# Tuning a minibinder against a bacterial manganese transport regulator

The target is a bacterial manganese transport regulator.

Target sequence: MECERVGMHKNYLEENYLENIYMLSLEKEKVKHKDIMEKMKRAKSVVTKAIHILVEKRYLTYGEDKIVRLTDEGLHIAEKVYQKHVYLKELLLKVGIDTDTAEKEACDIEHVLSDDSFEKIKNYIKK

Starting minibinder, 72 residues: QNEEEEEEYDEYYRALRNALNAVRRLMRYYRRKIRSEGGDDDDREIFEVFENIFRRLIRRIRRLIRRRRRRQ

Co-folded model of the target and the binder:
Amino acid sequence: MECERVGMHKNYLEENYLENIYMLSLEKEKVKHKDIMEKMKRAKSVVTKAIHILVEKRYLTYGEDKIVRLTDEGLHIAEKVYQKHVYLKELLLKVGIDTDTAEKEACDIEHVLSDDSFEKIKNYIKK
Amino acid sequence: QNEEEEEEYDEYYRALRNALNAVRRLMRYYRRKIRSEGGDDDDREIFEVFENIFRRLIRRIRRLIRRRRRRQ
């Protein structure tokens, strides 16, 4: 668990892809390459590279049917990041930040939030 | 390839800077609440959580800057 420095920004990007693919899967029965490009506003080649990396890491499958699917491992990561996003956004709204800003800032903070810090934020909000 | 890596670096750096600014605002809000005698022990605890996140963000930004310098 000490491979932190190498690929730190890569983990950030990977979490972004997994979270967005998860969100798409809640809206669409079949998540396609184009859906990811449109949601994340990234070029085709960048998205293709990201999908292949995540398939290699076993977080996604992407076969001949051209449907992007989360594996159990990918889903676990995506769900955790999504929950961090939800609670961070709720906290930001609570302190008076507008919805659009709260959405963007939650996206930025969620990837640096430790599980311990997340639990404290969650407990704070539930009170 | 090198341009893609630089773009990923810039994106991540910008995200860390944005997170830092957001955390500063949260810290200022709770600091004011605590000083106004309207804050409780839960507010102090959440302030400390964001203080820890702030310090972690600073360390990550510094490390990211050092990594870029070594590559140049």
């Amino acid at each position: 668990m000490e491979c932190e420095r190498v690929g730190m920004h890569k983990n950030y990007l990977e979490e972004n892809y997994l979270e967005n693919i998860y969100m798409l899967s809640l809206e669409k029965e079949k998540v396609k390459h184009k859906d990811i490009m449109e949601k994340m506003k990234r070029a085709k080649s960048v998205v293709t590279k990201a999908i292949h990396i995540l398939v290699e890491k076993r977080y996604l499958t992407y076969g001949e049917d051209k449907i992007v699917r989360l594996t159990d491992e990918g889903l676990h990561i995506a769900e955790k990041v999504y929950q961090k996003h939800v609670y961070l956004k709720e906290l930001l709204l609570k302190v008076g930040i507008d919805t659009d800003t709260a959405e963007k800032e939650a996206c930025d903070i969620e990837h640096v939030l430790s599980d311990d810090s997340f639990e404290k934020i969650k407990n704070y909000i539930k009170k | 390839q090198n341009e893609e890596e630089e773009e990923e670096y810039d994106e991540y750096y910008r995200a860390l800077r944005n997170a830092l600014n957001a955390v500063r605002r949260l810290m200022r809000y709770y600091r004011r609440k605590i000083r106004s005698e309207g804050g409780d022990d839960d507010d102090r605890e959440i302030f400390e959580v964001f203080e820890n996140i702030f310090r972690r963000l600073i360390r990550r930004i510094r490390r990211l800057i050092r990594r870029r310098r070594r590559r140049q």

All structures here are computed, and each change in binding reflects how a structure prediction model rates that variant's interface, with nothing measured.

## Step 1: Leu57 to Glu

Leu57, on the binder's second helix, packs against the target's Val112. With Glu in its place, predicted binding goes down sharply, and the starting sequence remains the working design.

The model cannot place this variant on the target with confidence. The likely trouble is that a carboxylate pressed against valine gives up water and finds no polar partner in return.

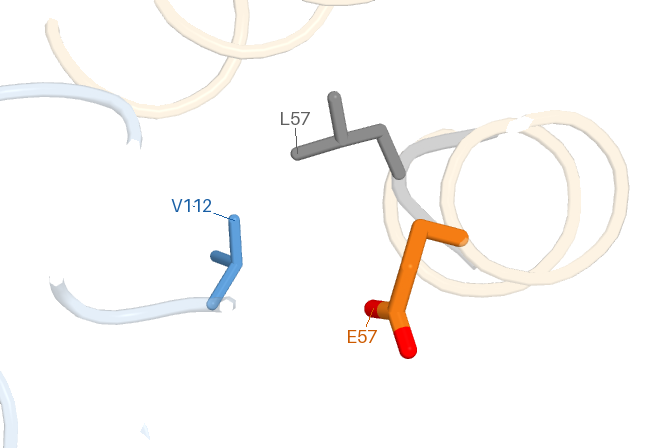
Leu57 to Glu (variant laid onto the earlier pose) beside the target's Val112, with the old side chain in gray, the new one in orange and the target in blue. Only one of the repeated predictions is pictured each time, with dashes for its possible hydrogen bonds; the text counts only contacts that most of the models share.

## Step 2: Val49 to Thr

Val49, also on the second helix, rests against the target's Ser117, Lys120 and Ile121. The model suggests that Thr leaves affinity about where it was, and Val stays.

Thr49 keeps only the Ser117 contact, and the binder's Ile53 now touches that serine too. The binder's Tyr30 loses its hydrogen bond to the target's Tyr124. Thr has nearly the shape of Val, and this partly polar patch may accommodate its hydroxyl.

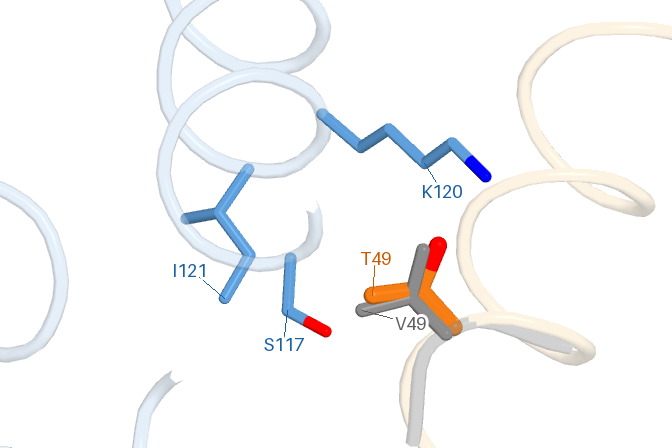
Val49 to Thr, with the target's Ser117, Lys120 and Ile121.

## Step 3: Ile46 to Met

One turn earlier on the helix, Ile46 packs against the target's Ile121 and Tyr124. The bottom line on Met is improved predicted binding, so it enters the working design.

Met46 holds both contacts and also reaches the target's Lys120, as does the binder's Glu45, while the binder's Tyr30 comes off the target's Val95. A longer, more flexible hydrophobic chain probably covers this stretch of target helix more fully.

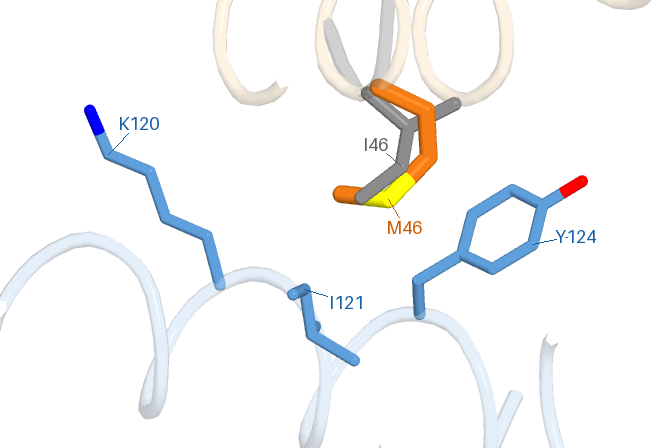
Ile46 to Met, with the target's Lys120, Ile121 and Tyr124.

## Step 4: Glu4 to Ser and Arg25 to Leu

Both positions lie on the binder's first helix. In the working design, Glu4 touches the target's Val46, while Arg25 packs against the target's Ile97 and forms a salt bridge with its Glu105. Predicted affinity shows a steep decline, and neither mutation is kept.

Neither Ser4 nor Leu25 makes steady contact with the target. Leu lacks both the reach and the charge of Arg, so the lost salt bridge is a plausible cause, but the cost cannot be divided between the two mutations.

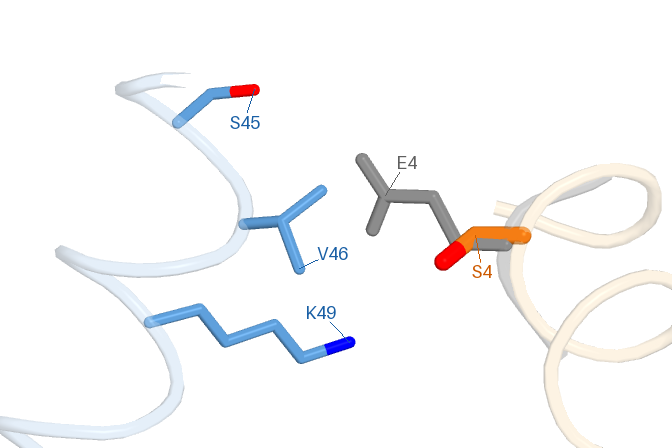
Glu4 to Ser, with the target's Ser45, Val46 and Lys49.

## Step 5: Ala22 to Tyr

Ala22, midway along the first helix, sits against the target's Glu105. The Tyr variant may well bind far less tightly than the working design, according to the model, and Ala is retained.

Tyr22 touches more of the target, adding Asp108 and Ile109 to Glu105. However, the binder's Asn18 loses the target's Asp108, and its Arg25 loses the target's Ile97. The ring seems to wedge into a spot where the helix needs to lie close, gaining contacts at its neighbors' expense.

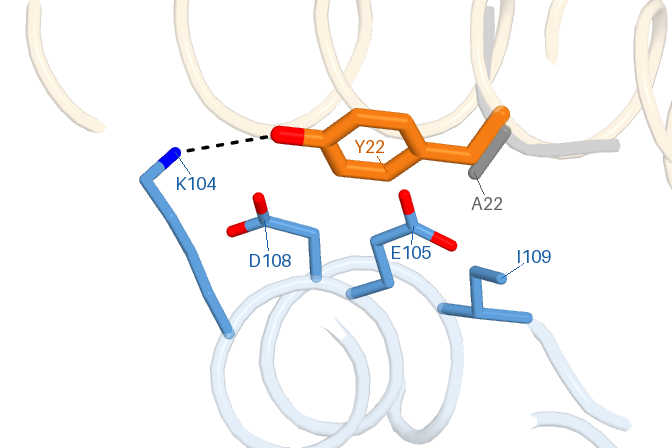
Ala22 to Tyr, with the target's Lys104, Glu105, Asp108 and Ile109.

## Step 6: Ile53 to Val

In the working design, Ile53 on the second helix only grazes the target's Val112 and Leu113. The binder bearing Val is predicted to stick better, and it becomes the working design.

Val53 brushes the same two residues just as lightly, so the contacts don't explain the gain. Perhaps losing one carbon lets the helix settle more comfortably.

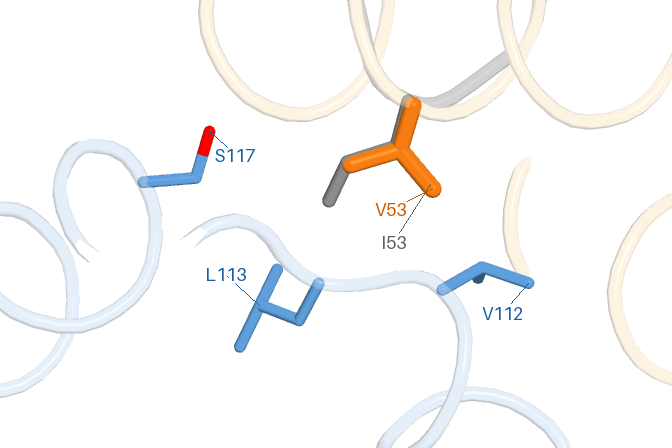
Ile53 to Val, with the target's Val112, Leu113 and Ser117.

## Step 7: Asn2 to Thr

Asn2, at the start of the first helix, has no steady contact with the target. Predicted binding stays put with Thr, and the working design keeps Asn.

Thr2 finds no partner either. Swapping small polar residues away from the interface probably changes little that the target encounters.

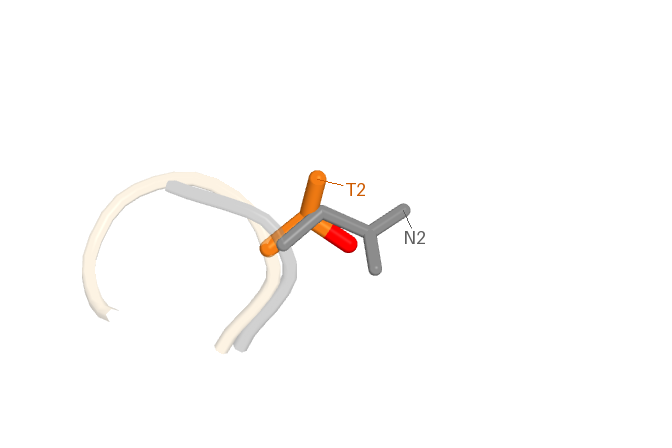
Asn2 to Thr, with no target residue close enough to draw.

## Step 8: Asp43 to Glu

Asp43, near the start of the second helix, forms a hydrogen bond with the target's Tyr124. The model suggests that Glu leaves affinity much lower than before, so Asp stays.

Glu43 has no steady target contact, and the binder shifts position. Its Tyr30 loses Tyr124 altogether, and its Arg25 leaves the target's Ile97. New contacts appear, from the binder's Glu45 to Tyr124, its Ala22 to the target's Ile109, and its Glu8 to the target's His9 through a backbone hydrogen bond, but they evidently don't compensate. Since the charge is unchanged, the extra carbon probably spoils a precise hydrogen bond geometry.

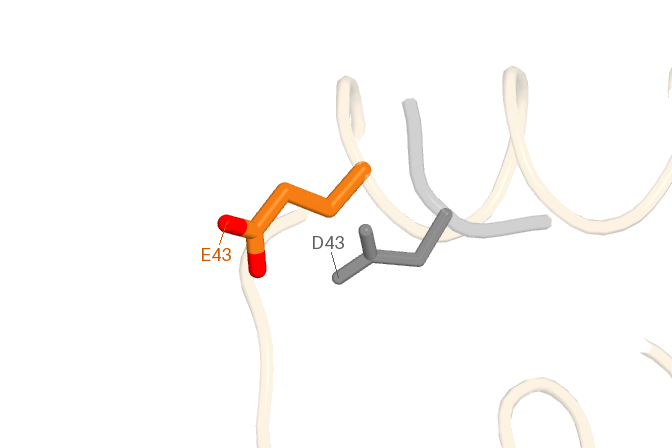
Asp43 to Glu, with the old binder laid onto the new pose and no target residue close enough to draw.

## Step 9: Ala15 to Ser and Arg67 to Asp

Ala15, on the first helix, packs against the target's Tyr12. Arg67, late in the second helix, skims the target's Arg5, Gly7, Met8 and His9. The upshot of the pair is improved predicted binding, and both are carried forward.

Ser15 keeps the tyrosine contact and adds a hydrogen bond to the target's Asp108, while Asp67 only brushes His9. Ser supplies a hydrogen bond donor with little extra bulk, and Asp removes a positive charge near the target's Arg5. Either could help, and neither is tested alone.

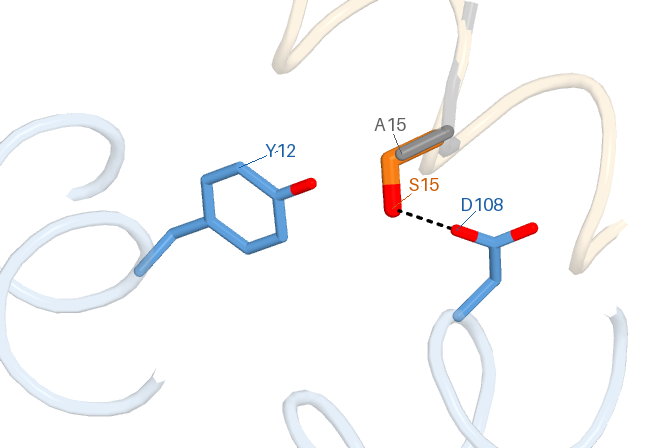
Ala15 to Ser, with the target's Tyr12 and Asp108.

## Step 10: Phe50 to His and Arg56 to Phe

On the second helix, Phe50 packs against the target's Leu91 and Ile121. Arg56 lies against the target's Val112 and hydrogen bonds to its backbone. Predicted affinity declines from that of the working design, and the pair is dropped.

His50 makes only faint contact with the two hydrophobic residues. Phe56 still packs on Val112, but its ring cannot form the hydrogen bond. The binder's Arg60 also loses Val112 and its bond to the backbone of the target's His111, and the binder's Tyr30 loses its bond to the target's Tyr124. Each mutation plausibly mismatches its surroundings, though their effects can't be separated.

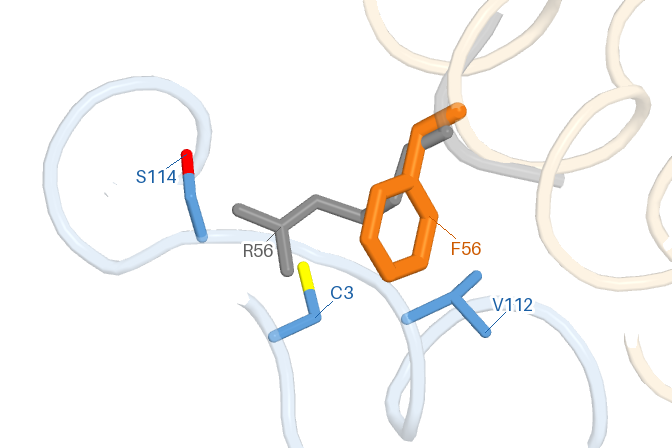
Arg56 to Phe, with the target's Cys3, Val112 and Ser114.

## Step 11: Tyr12 to Lys and Arg63 to Lys

The binder's Tyr12, on the first helix, nestles against the target's Met8, His9 and Tyr12. Arg63, on the second helix, touches the same Met8. This variant is expected to bind less tightly than the working design, which stays as it is.

Lys12 touches the target's Tyr12 and Leu13 but leaves Met8 and His9, and Lys63 has no steady contact. The binder's Glu8 loses its salt bridge to the target's Lys10, and its Tyr9 and Glu11 lose the target's His9 and Tyr12, respectively. Both mutations remove flat groups that can lie against other side chains, which may loosen this whole end of the interface.

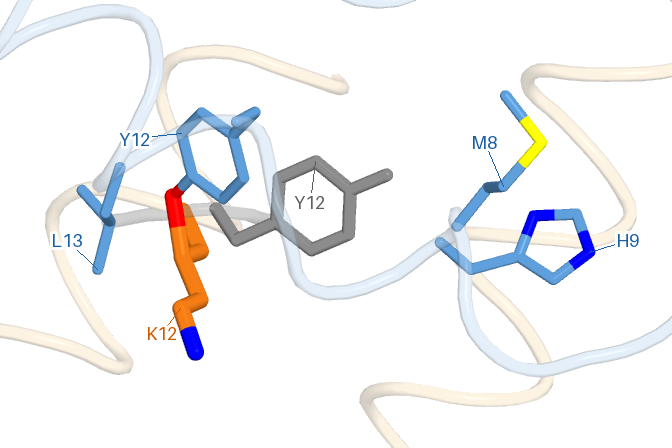
The binder's Tyr12 to Lys, with the target's Met8, His9, Tyr12 and Leu13.

## Step 12: Glu8 to Leu and Arg60 to Lys

Glu8, on the first helix, pairs with the target's Lys10 and packs against its Leu13. Arg60, on the second, touches the target's Met8 and Val112 and hydrogen bonds to the backbone of its His111. The binder bearing both mutations is predicted to stick about as well as the working design, and neither is adopted.

Leu8 keeps only Leu13, and Lys60 only Val112. The binder's Glu11 gains a hydrogen bond to the target's Tyr12, while its Tyr30 loses the one to the target's Tyr124. The lost polar contacts may be worth little, or small gains and losses may cancel.

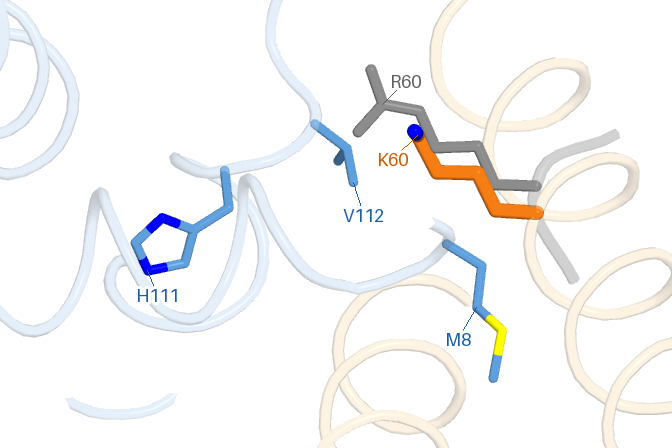
Arg60 to Lys, with the target's Met8, His111 and Val112.

## Step 13: Lys33 to Arg

Lys33, toward the end of the first helix, just brushes the target's Tyr124. With Arg, predicted binding holds roughly steady, so Lys remains.

Arg33 makes no steady contact. The charge is preserved and the original contact was marginal, so there was probably little to lose.

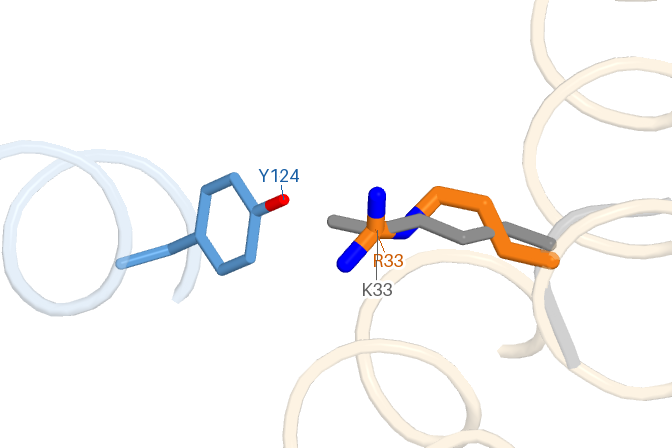
Lys33 to Arg, with the target's Tyr124.

## Step 14: Asp42 to Thr

Asp42, early in the second helix, packs against the target's Tyr124 and Lys127 and forms a salt bridge with that lysine. The model puts affinity with Thr about where it was, and Asp stays.

Thr42 keeps both packing contacts and hydrogen bonds to Lys127, while the binder's Asp40 takes over the salt bridge. That nearby backup may explain why the charge is dispensable. The binder's Tyr30 again loses its bond to Tyr124 at no evident cost.

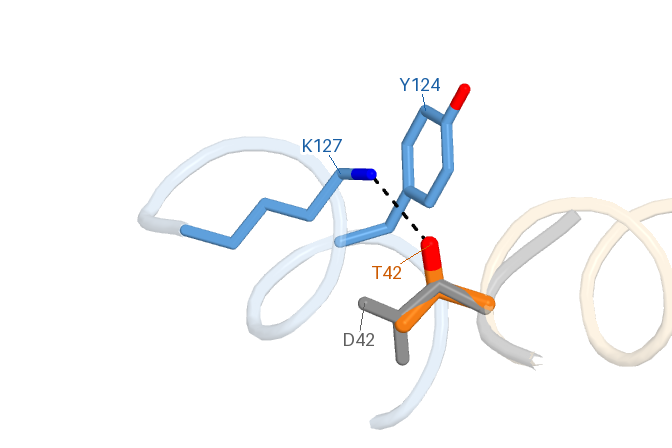
Asp42 to Thr, with the target's Tyr124 and Lys127.

## Step 15: Phe50 to Tyr

This mutation adds a hydroxyl to the binder's ring that packs against the target's Leu91 and Ile121. The bottom line is much poorer predicted binding, and Phe is kept.

Tyr50 touches the same two residues, so the contacts alone don't account for the drop. The hydroxyl may be crowded or buried without a partner. Together with the His variant in step 10, this suggests a site that favors a wholly nonpolar ring.

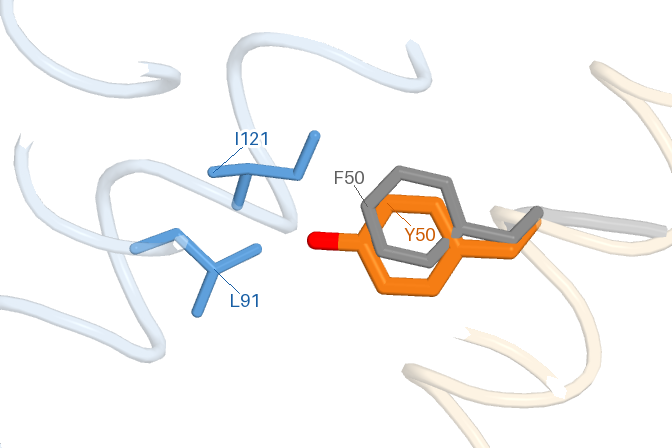
Phe50 to Tyr, with the target's Leu91 and Ile121.

## Step 16: Tyr29 to Trp and Arg56 to Ala

Tyr29, on the first helix, packs against the target's Val95. Arg56, on the second, touches the target's Val112 and bonds to its backbone. Predicted affinity falls far below that of the working design, and both mutations are discarded.

Trp29 reaches the target's Gly96 as well as Val95, while Ala56 leaves Val112 and only grazes the target's Ser117. The binder's Arg25, Leu26 and Arg60 lose the target's Ile97, Val95 and Met8, respectively. The larger ring may displace its neighbors, and Ala cannot replace the arginine's hydrogen bond. Both variants lacking Arg56 fare worse, but each carries a second mutation, so its importance remains an inference.

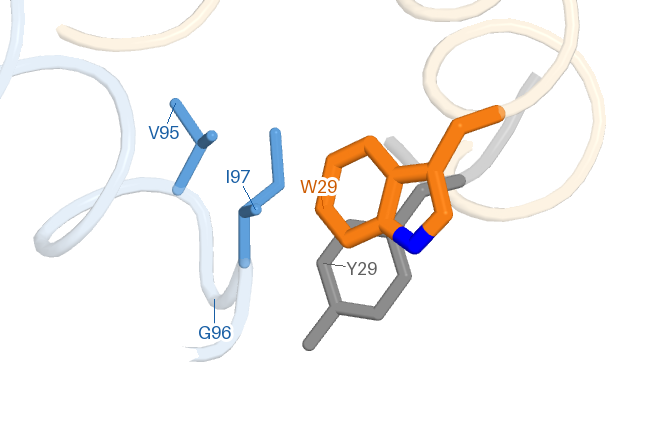
Tyr29 to Trp, with the old binder laid onto the new pose, beside the target's Val95, Gly96 and Ile97.

## Step 17: Arg70 to Asn

Arg70, near the binder's C-terminus, makes no steady contact with the target. The Asn variant may well bind about as tightly as the working design, by the model's estimate, and Arg stays.

Asn70 doesn't engage the target either, which probably explains why losing this charge matters so little.

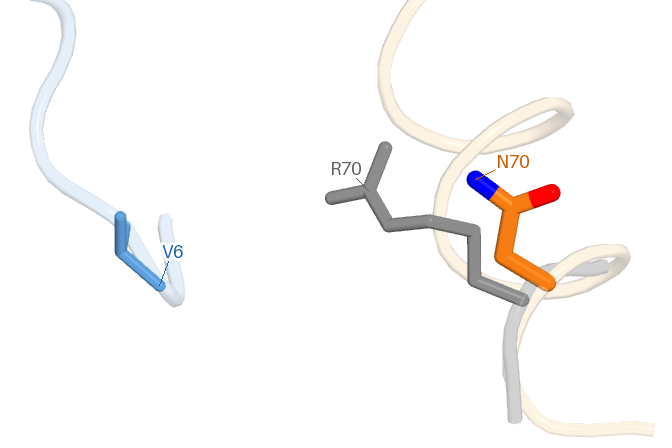
Arg70 to Asn, with the target's Val6.

## The best design

The best design is the one from step 9, carrying Ala15 to Ser, Ile46 to Met, Ile53 to Val and Arg67 to Asp. It is predicted to bind far better than the starting design, with a confidently modelled interface.

Final sequence: QNEEEEEEYDEYYRSLRNALNAVRRLMRYYRRKIRSEGGDDDDREMFEVFENVFRRLIRRIRRLIRDRRRRQ

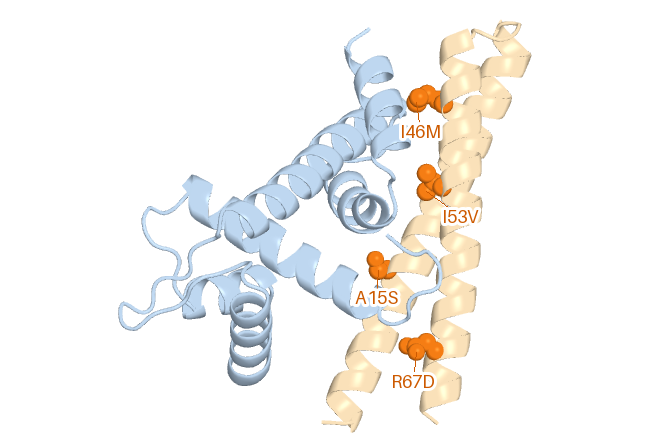
The final complex, with the target in pale blue, the binder in pale orange and the side chains that differ from the start as orange spheres.

## What this target wants from a binder

The predictions favor closely fitted hydrophobic side chains on the binder's second helix: flexible Met46 across the target's Lys120, Ile121 and Tyr124, Phe50 against its Leu91 and Ile121, and Leu57 against its Val112. At binder position 53, Val is preferred to Ile.

On the first helix, they favor small residues facing the target's Glu105 and Asp108, namely Ala22 and possibly the hydrogen-bonding Ser15. The binder's Leu26 and Tyr29 cover the target's Val95, and its Tyr12 lies against the target's Met8, His9 and Tyr12, though none of these three is tested alone.

Among polar contacts, the clearest preference is for the binder's short Asp43 bonding to the target's Tyr124. Paired mutations also argue for keeping Arg25 by the target's Glu105 and Arg56 by its Val112 backbone. Binder positions 2, 33, 42, 49 and 70 tolerate the substitutions tried.

The changes to avoid, going by the predictions, are a negative charge at binder position 57, a polar group on the ring at 50, bulk at 22 and extra length at 43.